Learning antibody design against a Collinsella helix-turn-helix protein

The target is a helix-turn-helix domain protein from Collinsella.

Target sequence: MQLTAKDPTAQLIDELDEVIANFKKRMAEQPMPCGSRALAFAMQAGLPPRMTYNVSDTAKYLGVDVKTLREEHKAGRLAFIIPVGQERGARIKVDEVDRWLAEN

Starting antibody Fv, with its heavy chain (HC) and light chain (LC) each numbered sequentially: VH: QVQLVQSGAEVKKPGSSVKVSCKASGYTSIFYQMNWVRQAPGQGLEWMGWISFPIGLTYYNPKFKGRVTITADKSTSTAYMELSSLRSEDTAVYYCARVDFLTDRVYWGQGTTVTVSS VL: DIVMTQSPDSLAVSLGERATINCRSSQSLLDSDGNNWLEWYQQKPGQPPKLLIYKASNRASGVPDRFSGSGSGTDFTLTISSLQAEDVAVYYCFHTYETPDTFGGGTKVEIK

All structures here are predicted, and every verdict on binding is computed from them rather than measured.

Q: Compare the LC D31L+G34V variant with the starting design, our first parent: which is predicted to bind the target more tightly?

A: The parent, by a wide margin. In CDR-L1, LC Asp31 forms a salt bridge with target Arg70, while LC Gly34 has no consistent partner. With both mutations, the antibody cannot be placed reliably on the target. Losing the charge pair is a plausible cause, but valine could also strain a loop that relies on glycine's flexibility.

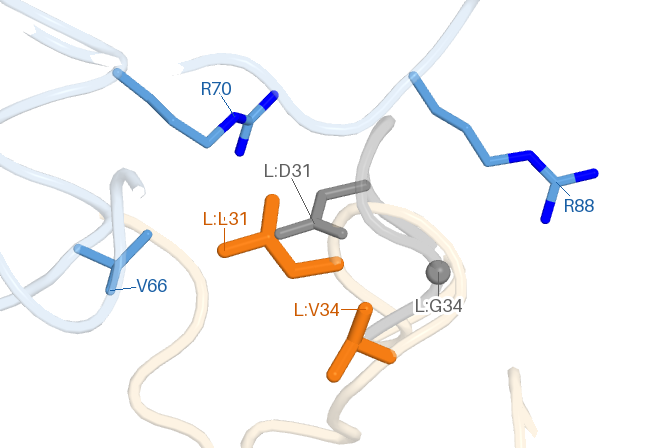
LC D31L+G34V near target Val66, Arg70 and Arg88, with old side chains gray, new ones orange and target residues blue. These views use one predicted model apiece and draw its polar contacts as dashes; only those that persist from model to model count as bonds in the text.

Q: Can the HC F101Y variant be expected to out-bind the parent?

A: No, it falls far short. HC Phe101, in CDR-H3, rests against target Lys60, Gly63, Val64 and Asp65, where a helix runs into a loop. Tyrosine adds only a hydroxyl, yet no dependable binding arrangement emerges. The site may lack the room or the hydrogen-bond partner that this polar tip needs.

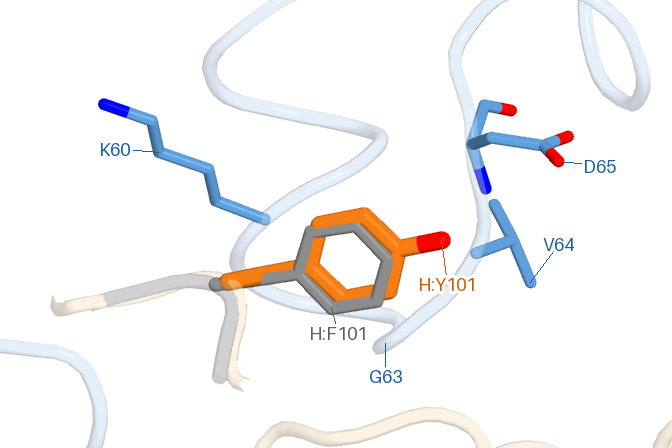
HC F101Y beside target Lys60, Gly63, Val64 and Asp65.

Q: Is LC T99I bad news for predicted binding?

A: Yes, very bad news. LC Thr99, in CDR-L3, hydrogen-bonds to target Glu71 through both its backbone and its side chain. Isoleucine keeps the branched shape but is larger and has no hydroxyl to offer the carboxylate. Either difference might explain why the modelled complex becomes uncertain.

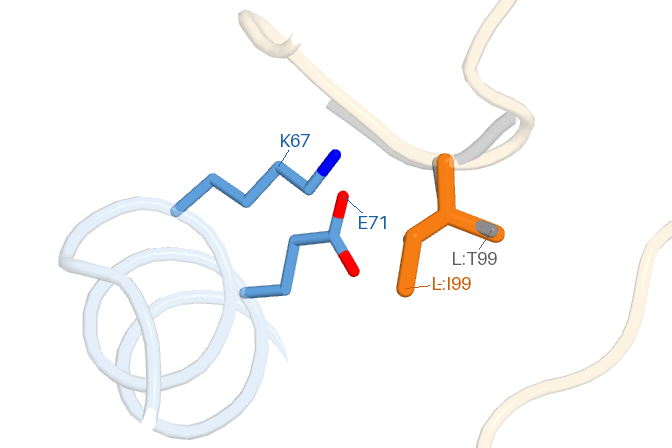
LC T99I with target Lys67 and Glu71.

Q: Between HC L102F and the parent, which is predicted to bind more tightly?

A: The parent. HC Leu102, in CDR-H3, lies against target Lys60, whereas the phenylalanine variant has no trustworthy placement. Both side chains are hydrophobic, so the trouble probably comes from the bulk or rigid shape of the ring.

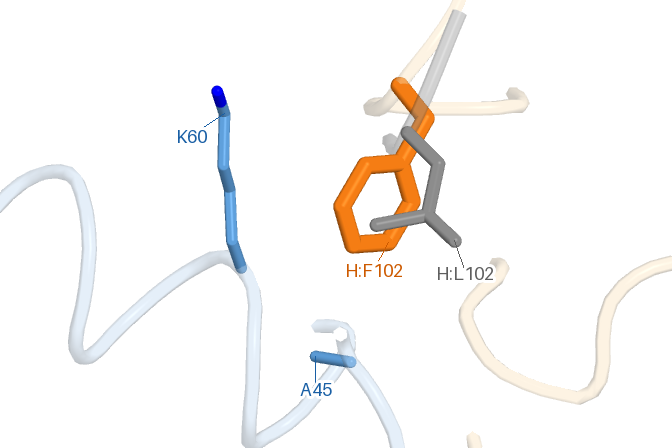
HC L102F with target Ala45 and Lys60.

Q: Can HC F101L beat the parent in predicted binding?

A: No, it does far worse. The parent's ring spans target Lys60 and the loop from Gly63 to Asp65, and with leucine the antibody's position is left in doubt. Since tyrosine also fails, this spot seems to prefer the particular size and flat, nonpolar face of phenylalanine.

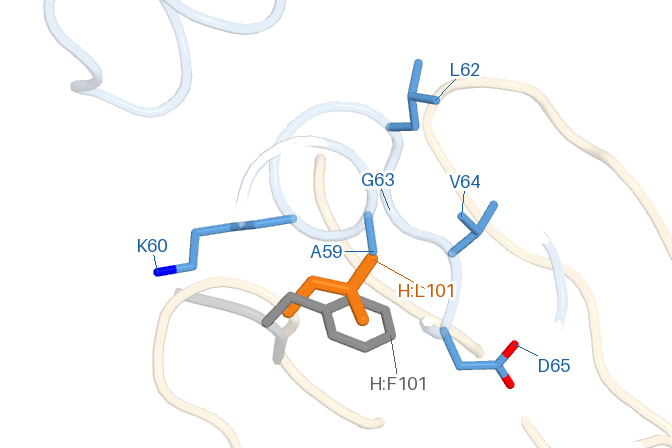
HC F101L overlaid on the earlier design's pose, with target Ala59, Lys60 and Leu62 through Asp65.

Q: Does HC L57I + LC Y97R spell trouble for predicted binding?

A: No, it is neither good nor bad, and the parent stays. In CDR-H2, HC Leu57 only grazes target Val64, Thr68 and Trp100, while isoleucine settles against that tryptophan. In CDR-L3, LC Tyr97 makes a backbone hydrogen bond to target Arg70, while arginine merely brushes target Lys67. A gain may offset a loss, or neither mutation may matter much.

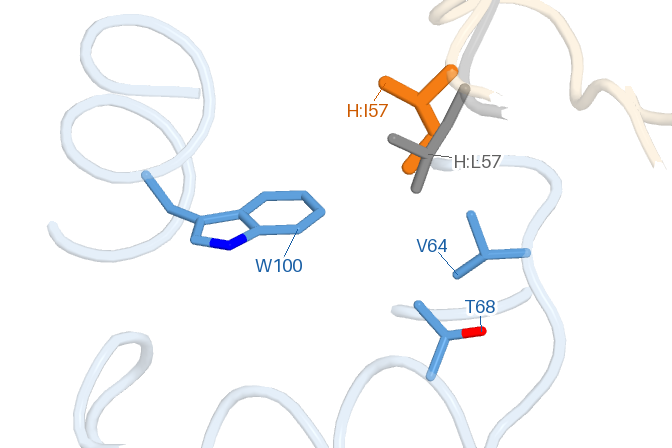
HC L57I with target Val64, Thr68 and Trp100.

Q: Compare HC L102T with the parent: which is expected to hold the target more tightly?

A: Neither; they look equivalent, so the parent is kept. Threonine leans on target Lys60 as leucine does. This CDR-H3 position accepts a smaller, more polar residue, which supports the idea that phenylalanine is too bulky for it.

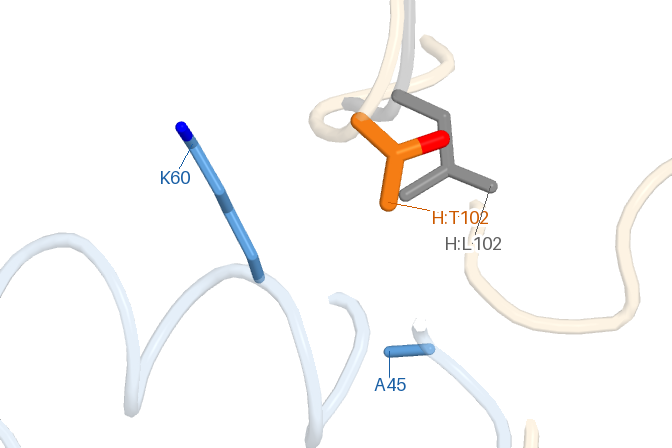
HC L102T beside target Ala45 and Lys60.

Q: Is LC D33Q predicted to out-bind the parent?

A: No, it falls short. LC Asp33, in CDR-L1, makes only glancing contact with target Gly89, and glutamine makes similarly faint contact with target Arg88. These contacts do not explain the loss. Possibly the negative charge is useful near target Arg70 and Arg88.

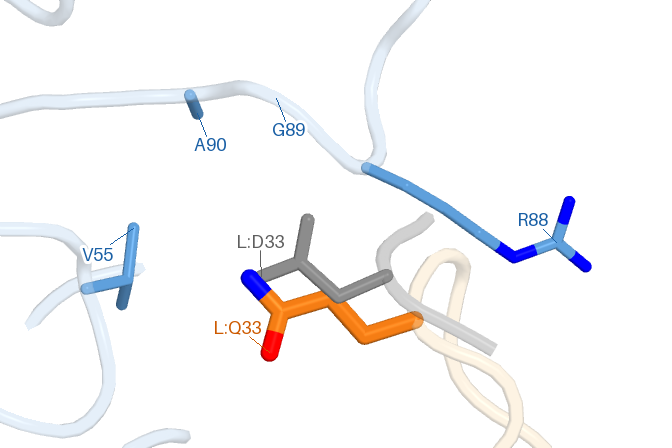
LC D33Q with target Val55, Arg88, Gly89 and Ala90.

Q: May I ask whether LC T99V is bad news for modelled binding?

A: Yes, and the loss is large. Valine is nearly the size of threonine, with a methyl in place of the hydroxyl, so its side chain cannot hydrogen-bond to target Glu71. No reliable complex emerges. Taken with the isoleucine result, this points to the missing hydroxyl more than to crowding.

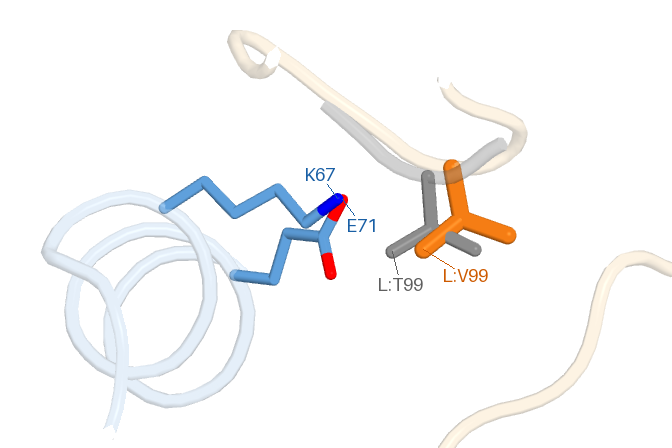
LC T99V superimposed on the earlier design's pose, with target Lys67 and Glu71.

Q: Which is the tighter predicted binder, HC P54L or the parent?

A: The variant, by far, and it becomes the new parent. HC Leu54, in CDR-H2, meets the same hydrophobic pair as proline, target Phe41 and Leu62. Around it, HC Gln33 gains close contact with target Val64 and Asp65, and HC Trp50 with target Thr68, while HC Ile55 lets go of target Leu62. Leucine may fill the patch better, or removing proline's backbone constraint may let the heavy chain settle more closely.

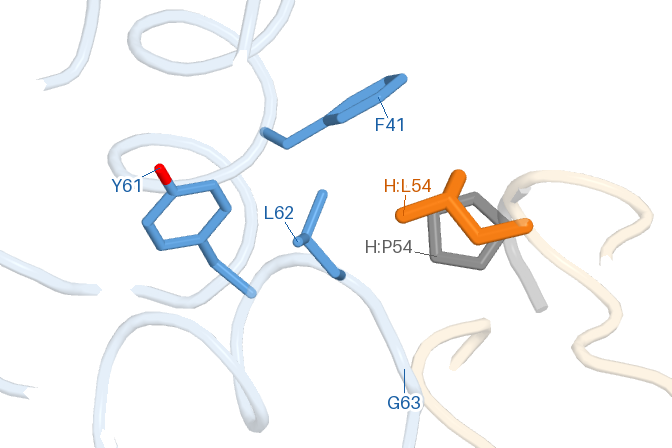
HC P54L with target Phe41, Tyr61, Leu62 and Gly63.

Q: Can LC D101Y improve on this parent's predicted binding?

A: No, it falls far behind. LC Asp101, in CDR-L3, forms a salt bridge with target Lys67 but also sits near the like charge of target Asp65. Tyrosine removes the charge and adds a large ring, and the binding arrangement becomes unclear. The salt bridge may be worth more than the repulsion costs, or the ring may not fit.

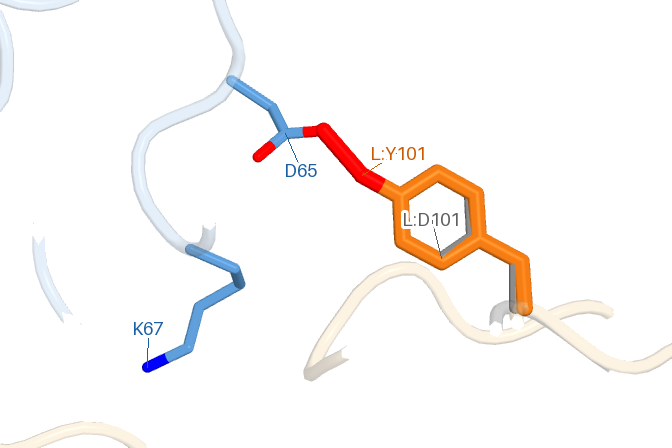
LC D101Y with target Asp65 and Lys67.

Q: Should we expect HC I55Q to hurt binding?

A: Yes, badly. HC Ile55, in CDR-H2, nestles against target Val64, Trp100 and Leu101, and the glutamine variant cannot be positioned with any certainty. A polar amide would have to shed water to enter this hydrophobic patch, probably with little in return.

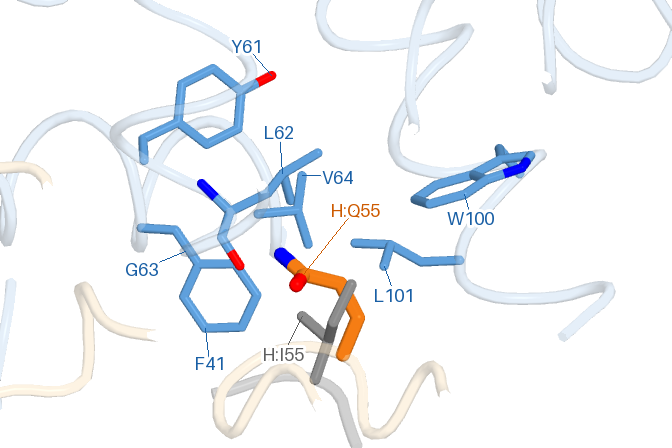
HC I55Q overlaid on the earlier design's pose, with target Phe41, Tyr61 through Val64, Trp100 and Leu101.

Q: Compare HC F101L, now made alongside HC Leu54, with the parent: which is predicted to bind more tightly?

A: The parent. This time the variant's contacts can be read: leucine still reaches target Gly63 and Val64 but gives up Lys60 and Asp65. LC Asp31 also loses its close fit against target Arg70. The smaller side chain appears to cover too little of the surface that the ring spans.

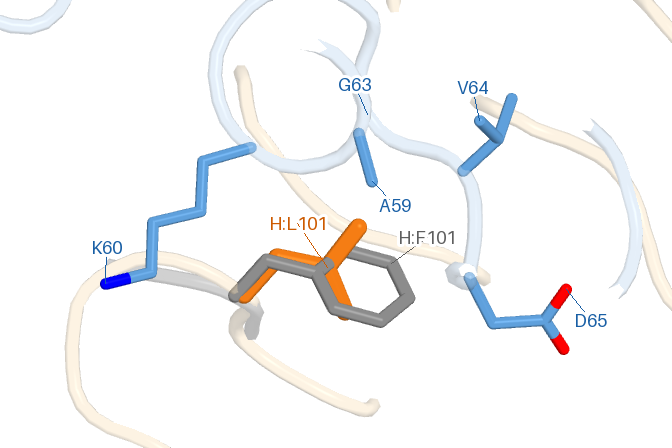
HC F101L with target Ala59, Lys60, Gly63, Val64 and Asp65.

Q: Can HC S52A be expected to out-bind the parent?

A: Yes, it can, and it is carried forward. HC Ser52, in CDR-H2, hydrogen-bonds to the backbone of target Leu62 and Gly63. Alanine only skims target Gly63 and Val64, and HC Ile55 loses its contact with target Val64. These losses do not account for an improvement. Perhaps a small nonpolar group suits the hydrophobic surroundings better than a hydroxyl.

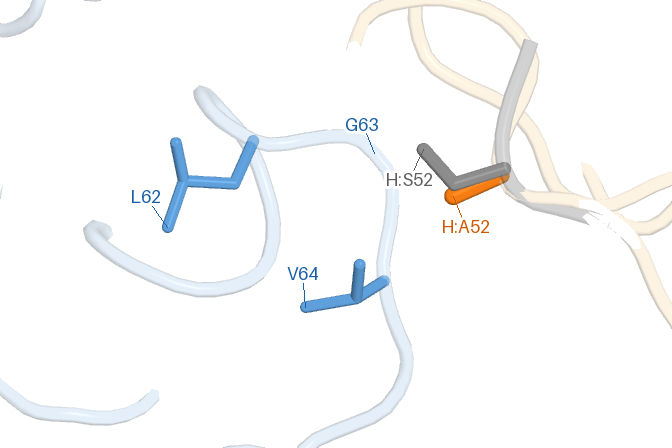
HC S52A with target Leu62, Gly63 and Val64.

Q: Is HC L54K + LC G34Q bad news for computed binding?

A: Yes, it is, and the parent stays. HC Lys54 keeps contact with target Phe41 and adds a hydrogen bond to target Gln44, but loses target Leu62. LC Gln34 presses against target Arg88, which glycine hardly reaches, and HC Gln33 gains a hydrogen bond to the backbone of target Asp65. A charge on the hydrophobic patch may outweigh these additions, though neither mutation is tested alone.

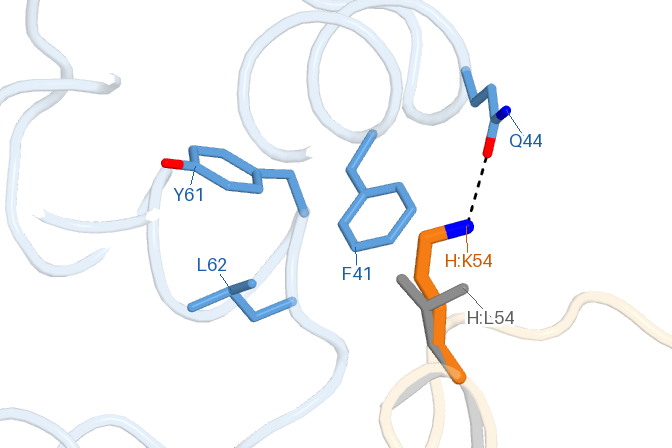
HC L54K with target Phe41, Gln44, Tyr61 and Leu62.

Q: Between HC Y32S+Y59K and the parent, which has the stronger predicted binding?

A: The variant, which takes over as parent. In CDR-H1, HC residue 32 only grazes target Gly63, as tyrosine or as serine. In CDR-H2, HC Tyr59 lies against target Thr68 and hydrogen-bonds to target Glu72, and lysine trades these for a salt bridge with target Glu71. HC Trp50 gains a hydrogen bond to target Asp65, while HC Leu57 loses contact with target Trp100. A positive charge facing this acidic stretch of helix is an appealing explanation, but the result belongs to both mutations together.

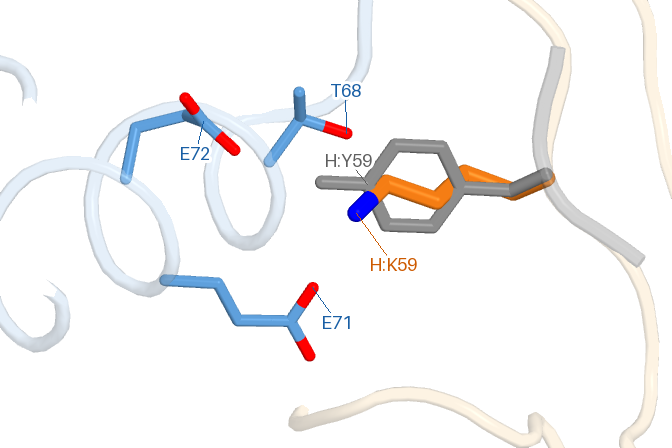
HC Y59K with target Thr68, Glu71 and Glu72.

Q: Can LC G34A+E98Y surpass the parent in predicted binding?

A: No, it ties and is not kept. LC Ala34, like glycine, scarcely meets target Arg88. In CDR-L3, LC Glu98 only brushes target Lys67 and Glu71, whereas tyrosine rests against the latter. Meanwhile HC Trp50 loses contact with target Thr68, which may cancel any benefit.

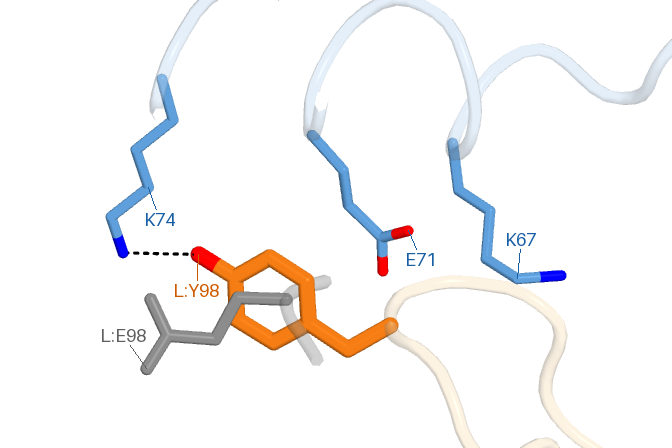
LC E98Y with target Lys67, Glu71 and Lys74.

Q: Is HC L102D a setback for predicted binding?

A: No, it makes little difference, and the parent is retained. HC Leu102 sits against target Ala45 and Lys60, while aspartate forms a salt bridge with that lysine. The charge pair seems to repay roughly what the lost nonpolar contact costs.

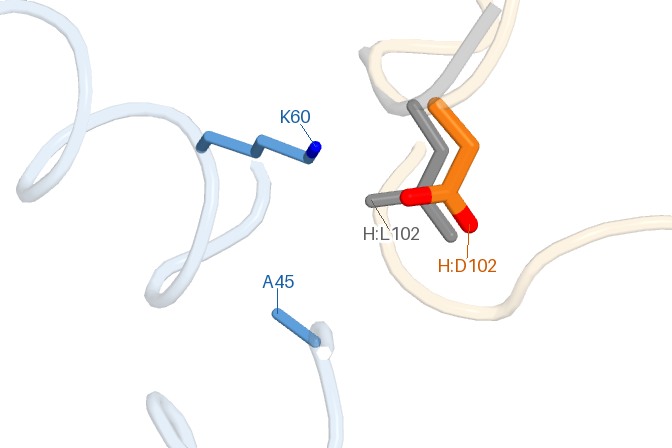
HC L102D with target Ala45 and Lys60.

The best design overall carries HC Y32S+S52A+P54L+Y59K and an unchanged light chain. It is predicted to bind far better than the starting design, and its interface is modelled with confidence.

Final sequence: VH: QVQLVQSGAEVKKPGSSVKVSCKASGYTSIFSQMNWVRQAPGQGLEWMGWIAFLIGLTKYNPKFKGRVTITADKSTSTAYMELSSLRSEDTAVYYCARVDFLTDRVYWGQGTTVTVSS VL: DIVMTQSPDSLAVSLGERATINCRSSQSLLDSDGNNWLEWYQQKPGQPPKLLIYKASNRASGVPDRFSGSGSGTDFTLTISSLQAEDVAVYYCFHTYETPDTFGGGTKVEIK

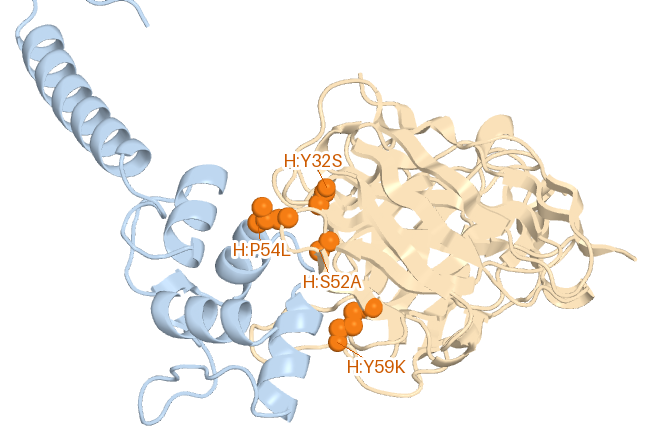
The final complex, with the target pale blue, the antibody pale orange and side chains that differ from the start as orange spheres.

Against this target, the predictions favor nonpolar heavy-chain side chains of well-matched shape. HC Leu54 covers target Phe41 and Leu62, HC Ile55 meets target Val64, Trp100 and Leu101 in the final model, and HC Phe101 lies across the target loop from Gly63 to Asp65. Alanine is preferred to serine at HC position 52. HC Phe31, Gln33 and Trp50 and LC Ser32 and Trp37 also make contact, though no variant tests them.

Around that core, the predictions favor complementary polar groups. LC Asp31 and Asp33 both pair with target Arg70 in the final model, and LC Asp101 pairs with target Lys67. Target Glu71 takes hydrogen bonds from LC Thr99 and a salt bridge from HC Lys59, whose benefit is seen only together with HC Ser32.

The predictions argue against removing those light-chain aspartates or the LC Thr99 hydroxyl, replacing HC Phe101 even with tyrosine or leucine, and putting a polar side chain at HC position 55 or, less certainly, a charge at HC position 54. HC position 102 is more forgiving: leucine, threonine and aspartate fare alike there, but the bulkier phenylalanine is disfavored.